Mutating a minibinder against bacterial thioredoxin

The target was bacterial thioredoxin, with the sequence: MEHLTLDTFKTKVFDFENSKEWKFEGDKPCIIDFYADWCGPCKMVAPILEELSKEYDGKVDIYKIDTEKEQELAGVFGIRSIPSILFVPMNAQPQMAAGALPKNAFEQAIKEVLSVEK

The starting binder had the sequence: NLYSKYSNNFMSKESLEIYRMSKKYMRLREAKFGPMSEELKKAFWRFVRKNFDRLYEYAKNGDFEELFRLLEKFQ

Structure prediction before any mutation:
Amino acid sequence: MEHLTLDTFKTKVFDFENSKEWKFEGDKPCIIDFYADWCGPCKMVAPILEELSKEYDGKVDIYKIDTEKEQELAGVFGIRSIPSILFVPMNAQPQMAAGALPKNAFEQAIKEVLSVEK
Amino acid sequence: NLYSKYSNNFMSKESLEIYRMSKKYMRLREAKFGPMSEELKKAFWRFVRKNFDRLYEYAKNGDFEELFRLLEKFQ
């Protein structure tokens, strides 16, 4: 799974320095996992996202952001707890979930928030 | 209910305003005291994250003087 930096987030997701309103830059819905290596629940989410990345290949992009390395990016989003999972649809405001999710919750969000069928 | 746990204020106008004012604070501080180390920058963004709900409320209410005053409490 691809890790986003401040710069790649701006090109692939949202150029928050040049836009006053949300405008998704991607061509597919995506999921973004805000994590840290010290975070136990984050480690439970990682293998689930690896499975989903394979199952939804070409339909949903799945990214990770290391909040210890990307403090500015985490600051922009007000990330106070991890994991935090961002669901980014094509044509609506993104939605953030705080905390680890089981696989079936991800699958429900992919269907209902991202409008993607398996 | 899955959607009752979700927030839709991600990258809102208020969040972007906090970001812009945070960058303004950093520029002013660097003009006075020279470049911030990477460790100091990380500490600053952790401070912003810790105080985000209060900063957000100020931005939401248009209280930008109070917002900036809170940023100035860093150090």

All structures and effects on binding described here were computed, not measured.

1. The first variant carried Ser15Glu in the binder's second helix, where the serine only grazed the target's Val76. The predicted outlook for binding was negative. The glutamate lay against the target's Phe77, and its charge was probably ill suited to such a nonpolar neighbor. The starting design remained the reference, the best design so far.

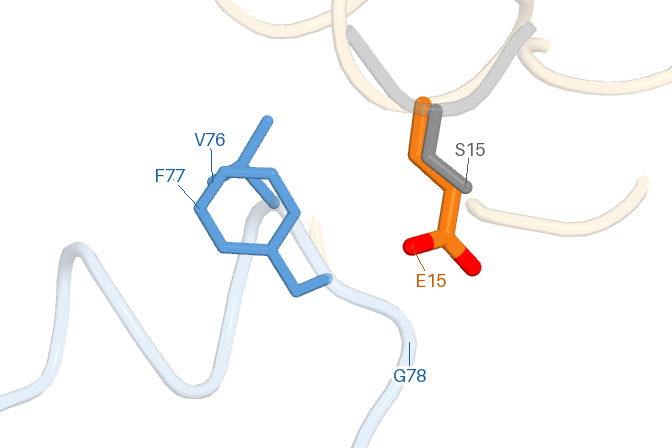
Ser15Glu near the target's Val76, Phe77 and Gly78, with the old side chain in gray, the new one in orange and target residues in blue. In every panel, a dashed line is a polar contact in that particular model; the text goes by what most predictions agree on, which may be fewer bonds.

2. Tyr6Phe removed a hydroxyl from the binder's first helix, where the tyrosine rested on the target's Phe87, Gln95, Met96 and Ala97. The mutation seemed to leave predicted affinity intact and was not kept. The phenylalanine held most of these contacts, trading Gln95 for Ala109, while the binder's Lys5 gained hydrogen bonds to the target backbone and its Arg49 lost one to the target's Gln71. Gains and losses may have balanced.

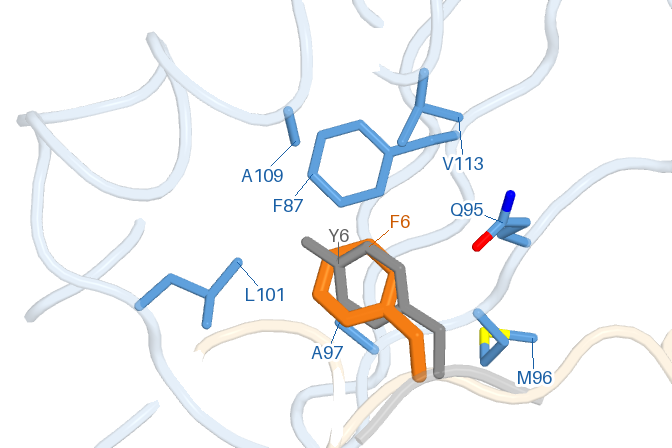
Tyr6Phe beside the target's Phe87, Gln95, Met96, Ala97 and Ala109.

3. Leu2Met was combined with Arg49His. The leucine, in the first helix, touched the target's Gln108 and Ala109. The arginine, in the third, lay along the target's Ala74 and Gly75 and hydrogen-bonded to Gln71 and the Ile79 backbone. The pair was a likely setback for predicted binding and was dropped. The methionine found no lasting contact, and the shorter histidine retained only Gly75 and the Ile79 bond. Either loss could have been responsible.

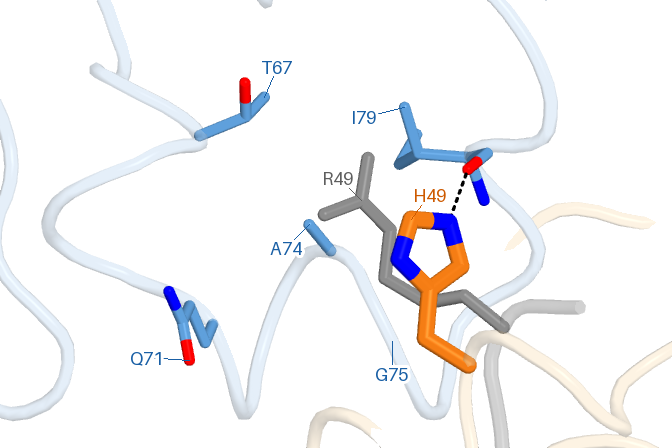
Arg49His among the target's Gln71, Ala74, Gly75 and Ile79.

4. Asn8Tyr altered the loop after the binder's first helix, where the asparagine brushed the target's Gln93 and Pro94. Swapping in tyrosine was predicted to give a stronger binder, and this variant became the reference. The contacts did not explain the gain. The tyrosine had no consistent partner on the target, and the binder's Tyr6, Ser7 and Phe10 lost their respective contacts with the target's Phe87, Met96 and Trp22.

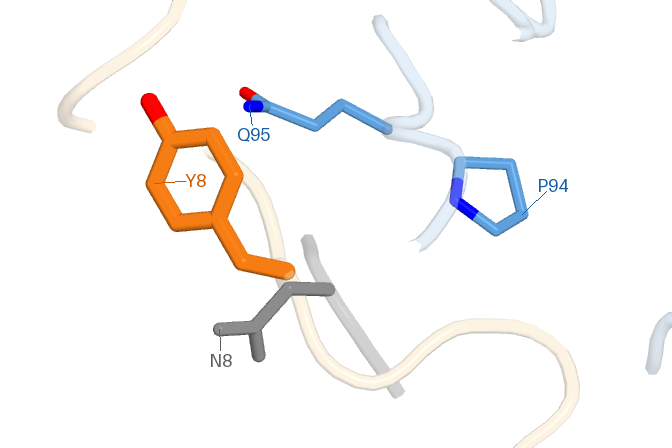
Asn8Tyr near the target's Pro94 and Gln95.

5. Tyr6Phe was next paired with Arg46Lys. In the new reference, the binder's Tyr6 lay along the target's strand at Met96, Ala97 and Ala98, while its Arg46, in the third helix, touched the target's Gln71 and formed a salt bridge with Glu68. This combination tended to worsen modelled binding and was set aside. The phenylalanine shifted toward the target's Phe87, Gln95 and Val113, and the lysine kept Gln71 but lost the salt bridge. This variant alone could not separate the two effects.

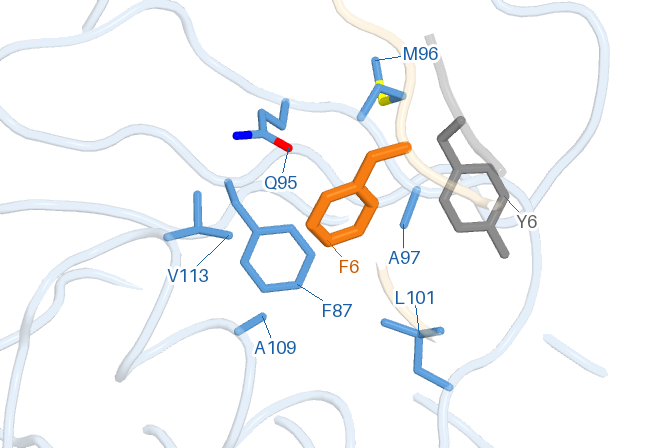
Tyr6Phe with the target's Phe87, Gln95, Ala97 and Val113.

6. Tyr6Phe was then made alone, again replacing the tyrosine that lay along the target's Met96 to Ala98. There was reason to expect weaker binding, and the reference stood. The ring again left Ala98 and reached the target's Phe87, Gln95 and Val113, so a broader set of contacts was no guarantee of improvement. A mutation that had been neutral in the starting design was unfavorable beside Tyr8, perhaps because this segment now sat differently.

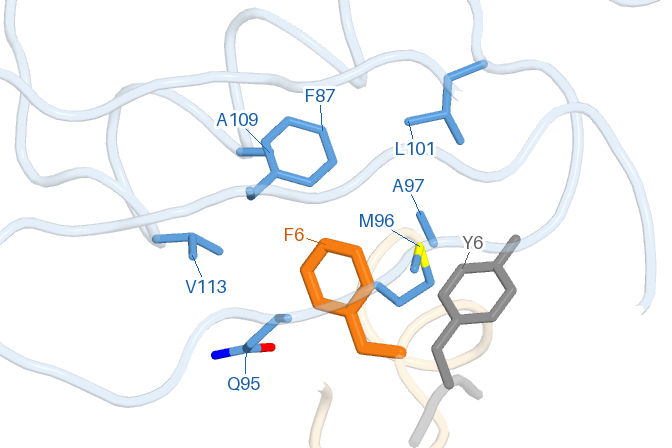
Tyr6Phe beside the target's Phe87, Gln95, Met96, Ala97 and Val113.

7. Ser7Asp, in the binder's loop, was combined with Glu66Ser, in its fourth helix. Neither original residue had a persistent contact with the target. The predicted outlook for binding was neutral, and neither mutation was retained. The new side chains also stayed clear of the target, which probably explained their small effect.

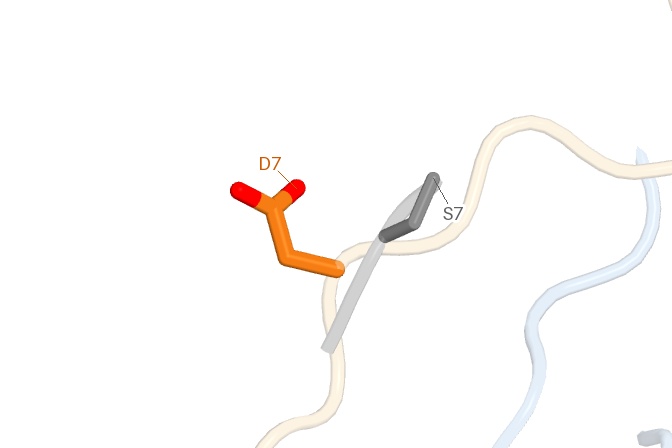
Ser7Asp, with no target residue close enough to be drawn.

8. Tyr8Gln replaced the binder's loop tyrosine, which had no regular target contact in the reference. The mutation appeared to diminish predicted affinity, so tyrosine was kept. Glutamine made no lasting contact either. Tyrosine had now outperformed two polar amides here, possibly because its ring influenced the shape of the loop, although the contacts offered no explanation.

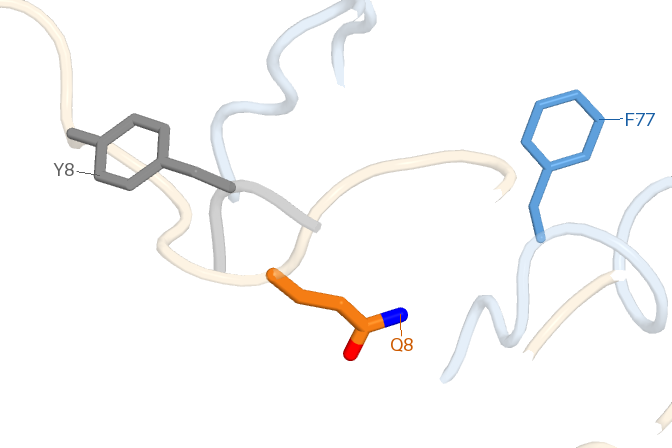
Tyr8Gln and the target's Phe77, with the old binder laid onto the new pose.

9. Tyr6Asp and Ser7Asp placed two acids side by side in the binder. The tyrosine had rested on the target's Met96, Ala97 and Ala98, whereas the serine had no stable partner. The variant was judged a likely setback for modelled binding and was discarded. Neither aspartate engaged the target. Since Ser7Asp had been tolerated in variant 7, suspicion fell on Asp6, whose charge would suit this nonpolar strand poorly, though it was not tested alone.

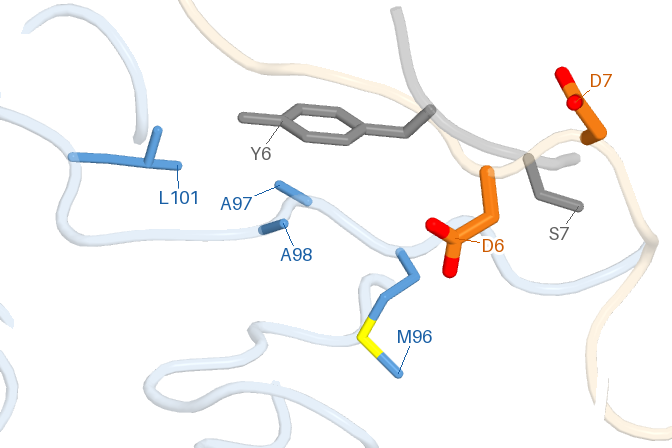
Tyr6Asp and Ser7Asp near the target's Met96, Ala97, Ala98 and Leu101.

10. Ser12Ile and Ser15Met enlarged two residues in the binder's second helix. Ser12 had no sustained target contact, and Ser15 just reached the target's Val76. Introducing the pair gave a stronger predicted binder, which became the reference. Ile12 settled against the target's Phe14, Trp22 and Pro94, and Met15 against Phe14, Val76 and Phe77. The binder's Met11 gave up the target's Phe14 and Trp22, and its N-terminal residues gained hydrogen bonds to the target's Gln108 and Glu112. Covering an aromatic patch with hydrophobic side chains probably drove the gain, but neither mutation could be credited separately.

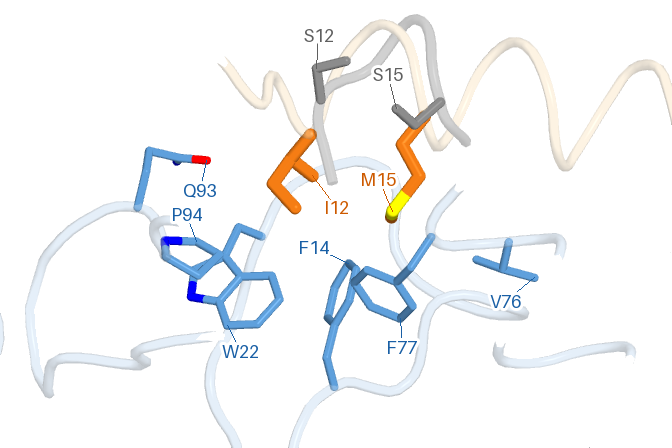
Ser12Ile and Ser15Met with the target's Phe14, Trp22, Val76, Phe77 and Pro94.

11. Arg49His was now made alone. The binder's arginine still spanned the target's Ala74 and Gly75, hydrogen-bonding to Gln71 and the Ile79 backbone. This mutation worsened modelled binding by a large margin and was rejected. Histidine stayed with Gly75 and Ile79 but lost Gln71 and Ala74, and the binder's Lys42 and Trp45 lost the target's Gln71 and Gly75, respectively. Arginine's length and its several hydrogen-bond donors probably let it bridge sites that histidine could not, steadying the third helix.

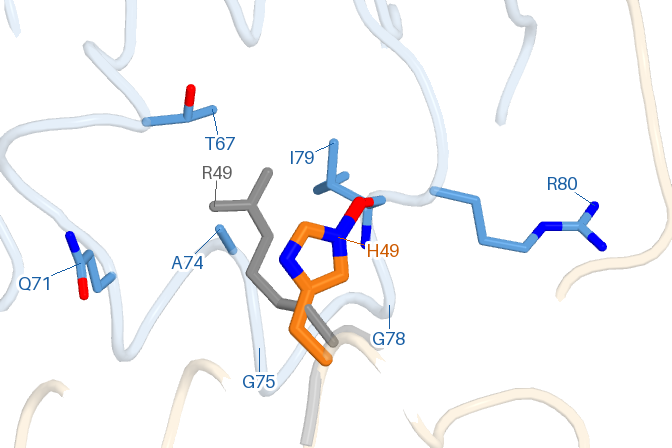
Arg49His facing the target's Gln71, Ala74, Gly75 and Ile79.

12. Asn9Gln lengthened a binder loop residue that had no firm contact with the target. Binding was expected to be neither stronger nor weaker, and the reference was unchanged. The glutamine likewise found no partner. A salt bridge appeared between the binder's Lys23 and the target's Glu72, without evident benefit.

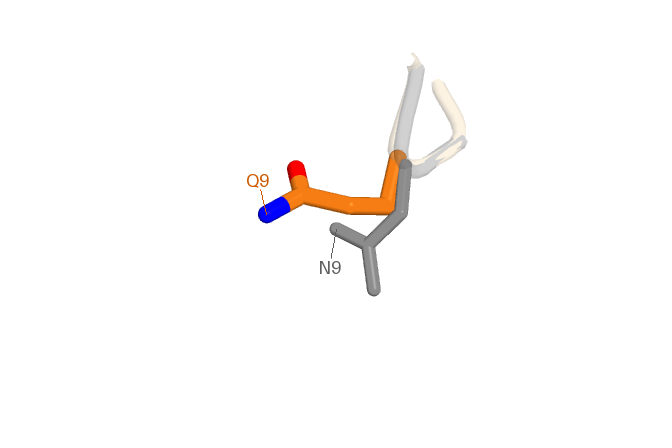
Asn9Gln, with no target residue near enough to be shown.

13. Phe52Tyr added a hydroxyl to a ring in the binder's third helix that rested on the target's Phe77 and Gly78. The computed outlook for binding was neutral, so phenylalanine stayed. Tyrosine preserved these contacts and added a hydrogen bond to the backbone of the target's Val76. The new bond may only have repaid the cost of taking the hydroxyl out of water.

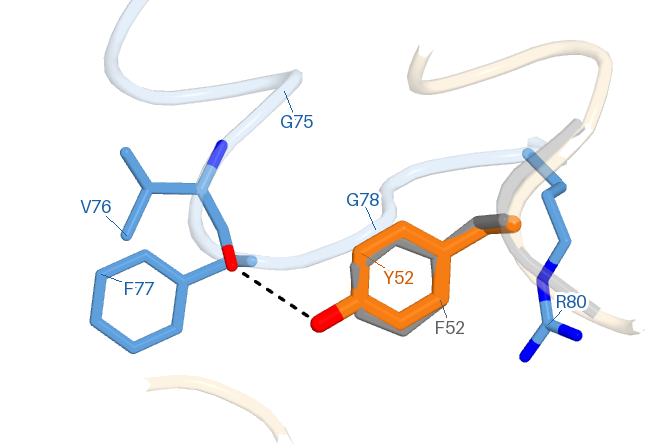
Phe52Tyr beside the target's Val76, Phe77 and Gly78.

14. Asn9Gln was combined with Lys42Ala. The loop asparagine had no steady partner, while the lysine, in the third helix, touched the target's Gln71. The pair seemed to leave modelled affinity as it was and was not adopted. Gln9 stayed off the target, and Ala42 still reached Gln71, suggesting that the lysine's length and charge contributed little.

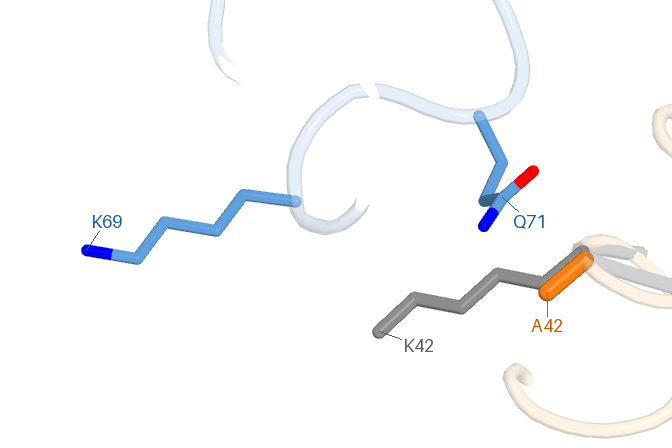
Lys42Ala near the target's Lys69 and Gln71.

15. Lys50Trp put a large aromatic side chain on the binder's third helix, replacing a lysine with no lasting target contact. The predicted effect was likely a wash, and the mutation was not kept. The tryptophan lay against the target's Arg80, while the binder's Arg49 shifted its nonpolar contact from the target's Gly75 to Ile79. An indole can pair well with arginine, but this contact was perhaps too peripheral to matter.

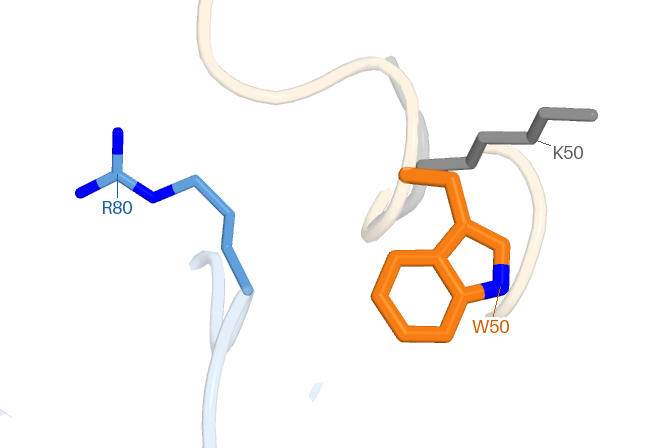
Lys50Trp next to the target's Arg80.

16. Tyr6Asn was paired with Ser7Gly. By now the binder's Tyr6 lay against the target's Leu101, Pro102 and Ala105 and made a backbone hydrogen bond with Ala98, while its Ser7 skimmed the target's Met96 and Ala97. The swap was predicted to leave an equally good binder and was not carried forward. Asn6 held no stable contact, and Gly7 merely grazed Ala98. New bonds from the binder's Tyr19 and Lys23 to the target's Glu72 may have offset the losses.

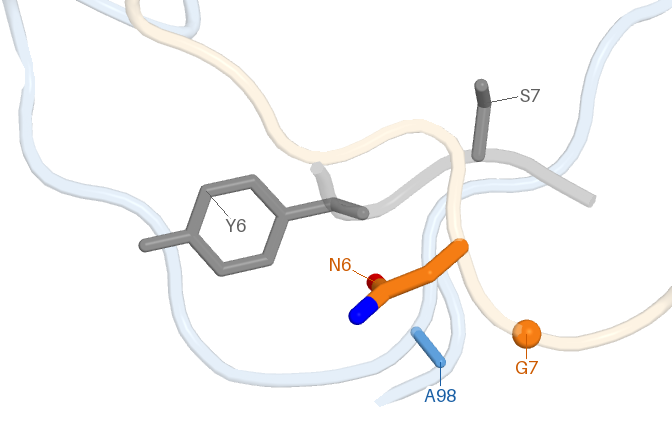
Tyr6Asn and Ser7Gly near the target's Ala98, with the old binder laid onto the new pose.

17. Tyr6Asn was combined with Asn9Gln, replacing the tyrosine that lay by the target's Ala98, Leu101, Pro102 and Ala105 and the loop asparagine that had no regular partner. These mutations tended to leave predicted binding alone, and the reference was retained. Asn6 kept the backbone bond to Ala98 but lost the ring's contacts, and Gln9 lightly touched the target's Gln93 and Pro94. The ring at position 6 thus appeared dispensable in this background.

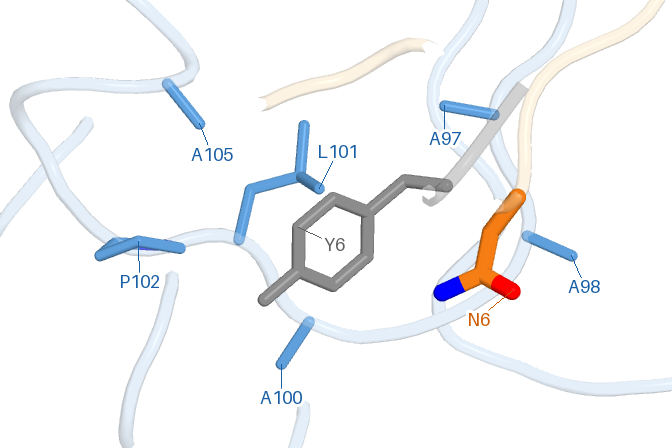
Tyr6Asn among the target's Ala98, Leu101, Pro102 and Ala105.

The best design overall was variant 10, which carried Asn8Tyr, Ser12Ile and Ser15Met. Its predicted binding was far better than that of the starting design, and its interface was modelled with confidence. Its sequence was: NLYSKYSYNFMIKEMLEIYRMSKKYMRLREAKFGPMSEELKKAFWRFVRKNFDRLYEYAKNGDFEELFRLLEKFQ

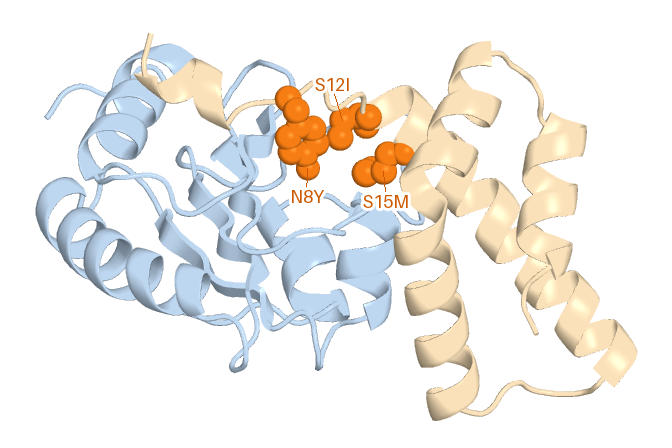
The whole final complex, with the target in pale blue, the binder in pale orange and side chains that differ from the start as orange spheres.

The predictions favored a binder that covered the target's Phe14, Trp22, Val76, Phe77 and Pro94 with hydrophobic side chains, here Ile12 and Met15 together, flanked by Phe10, Leu16 and Tyr19. They strongly favored arginine over histidine at binder position 49, reaching from the target's Gln71 to the Ile79 backbone. They also favored tyrosine at position 8, which in the final model lay along the target's Met96 to Ala98. Either phenylalanine or tyrosine served at position 52. The binder's Tyr3 against the target's Phe87 and C-terminal helix, Trp45 against Gln71 and Glu72, and Asp53 paired with Arg80 also formed part of the interface, but were never varied.

The mutations to avoid, by these predictions, were glutamate at binder position 15, histidine at 49, a polar amide at 8 and probably aspartate at 6. Position 6 depended on its surroundings, with phenylalanine unfavorable once Tyr8 was present and asparagine tolerated in the final background. Changes at positions 7, 9, 42, 50 and 66 brought no predicted gain, and an added hydrogen bond or salt bridge did not by itself signal a better design.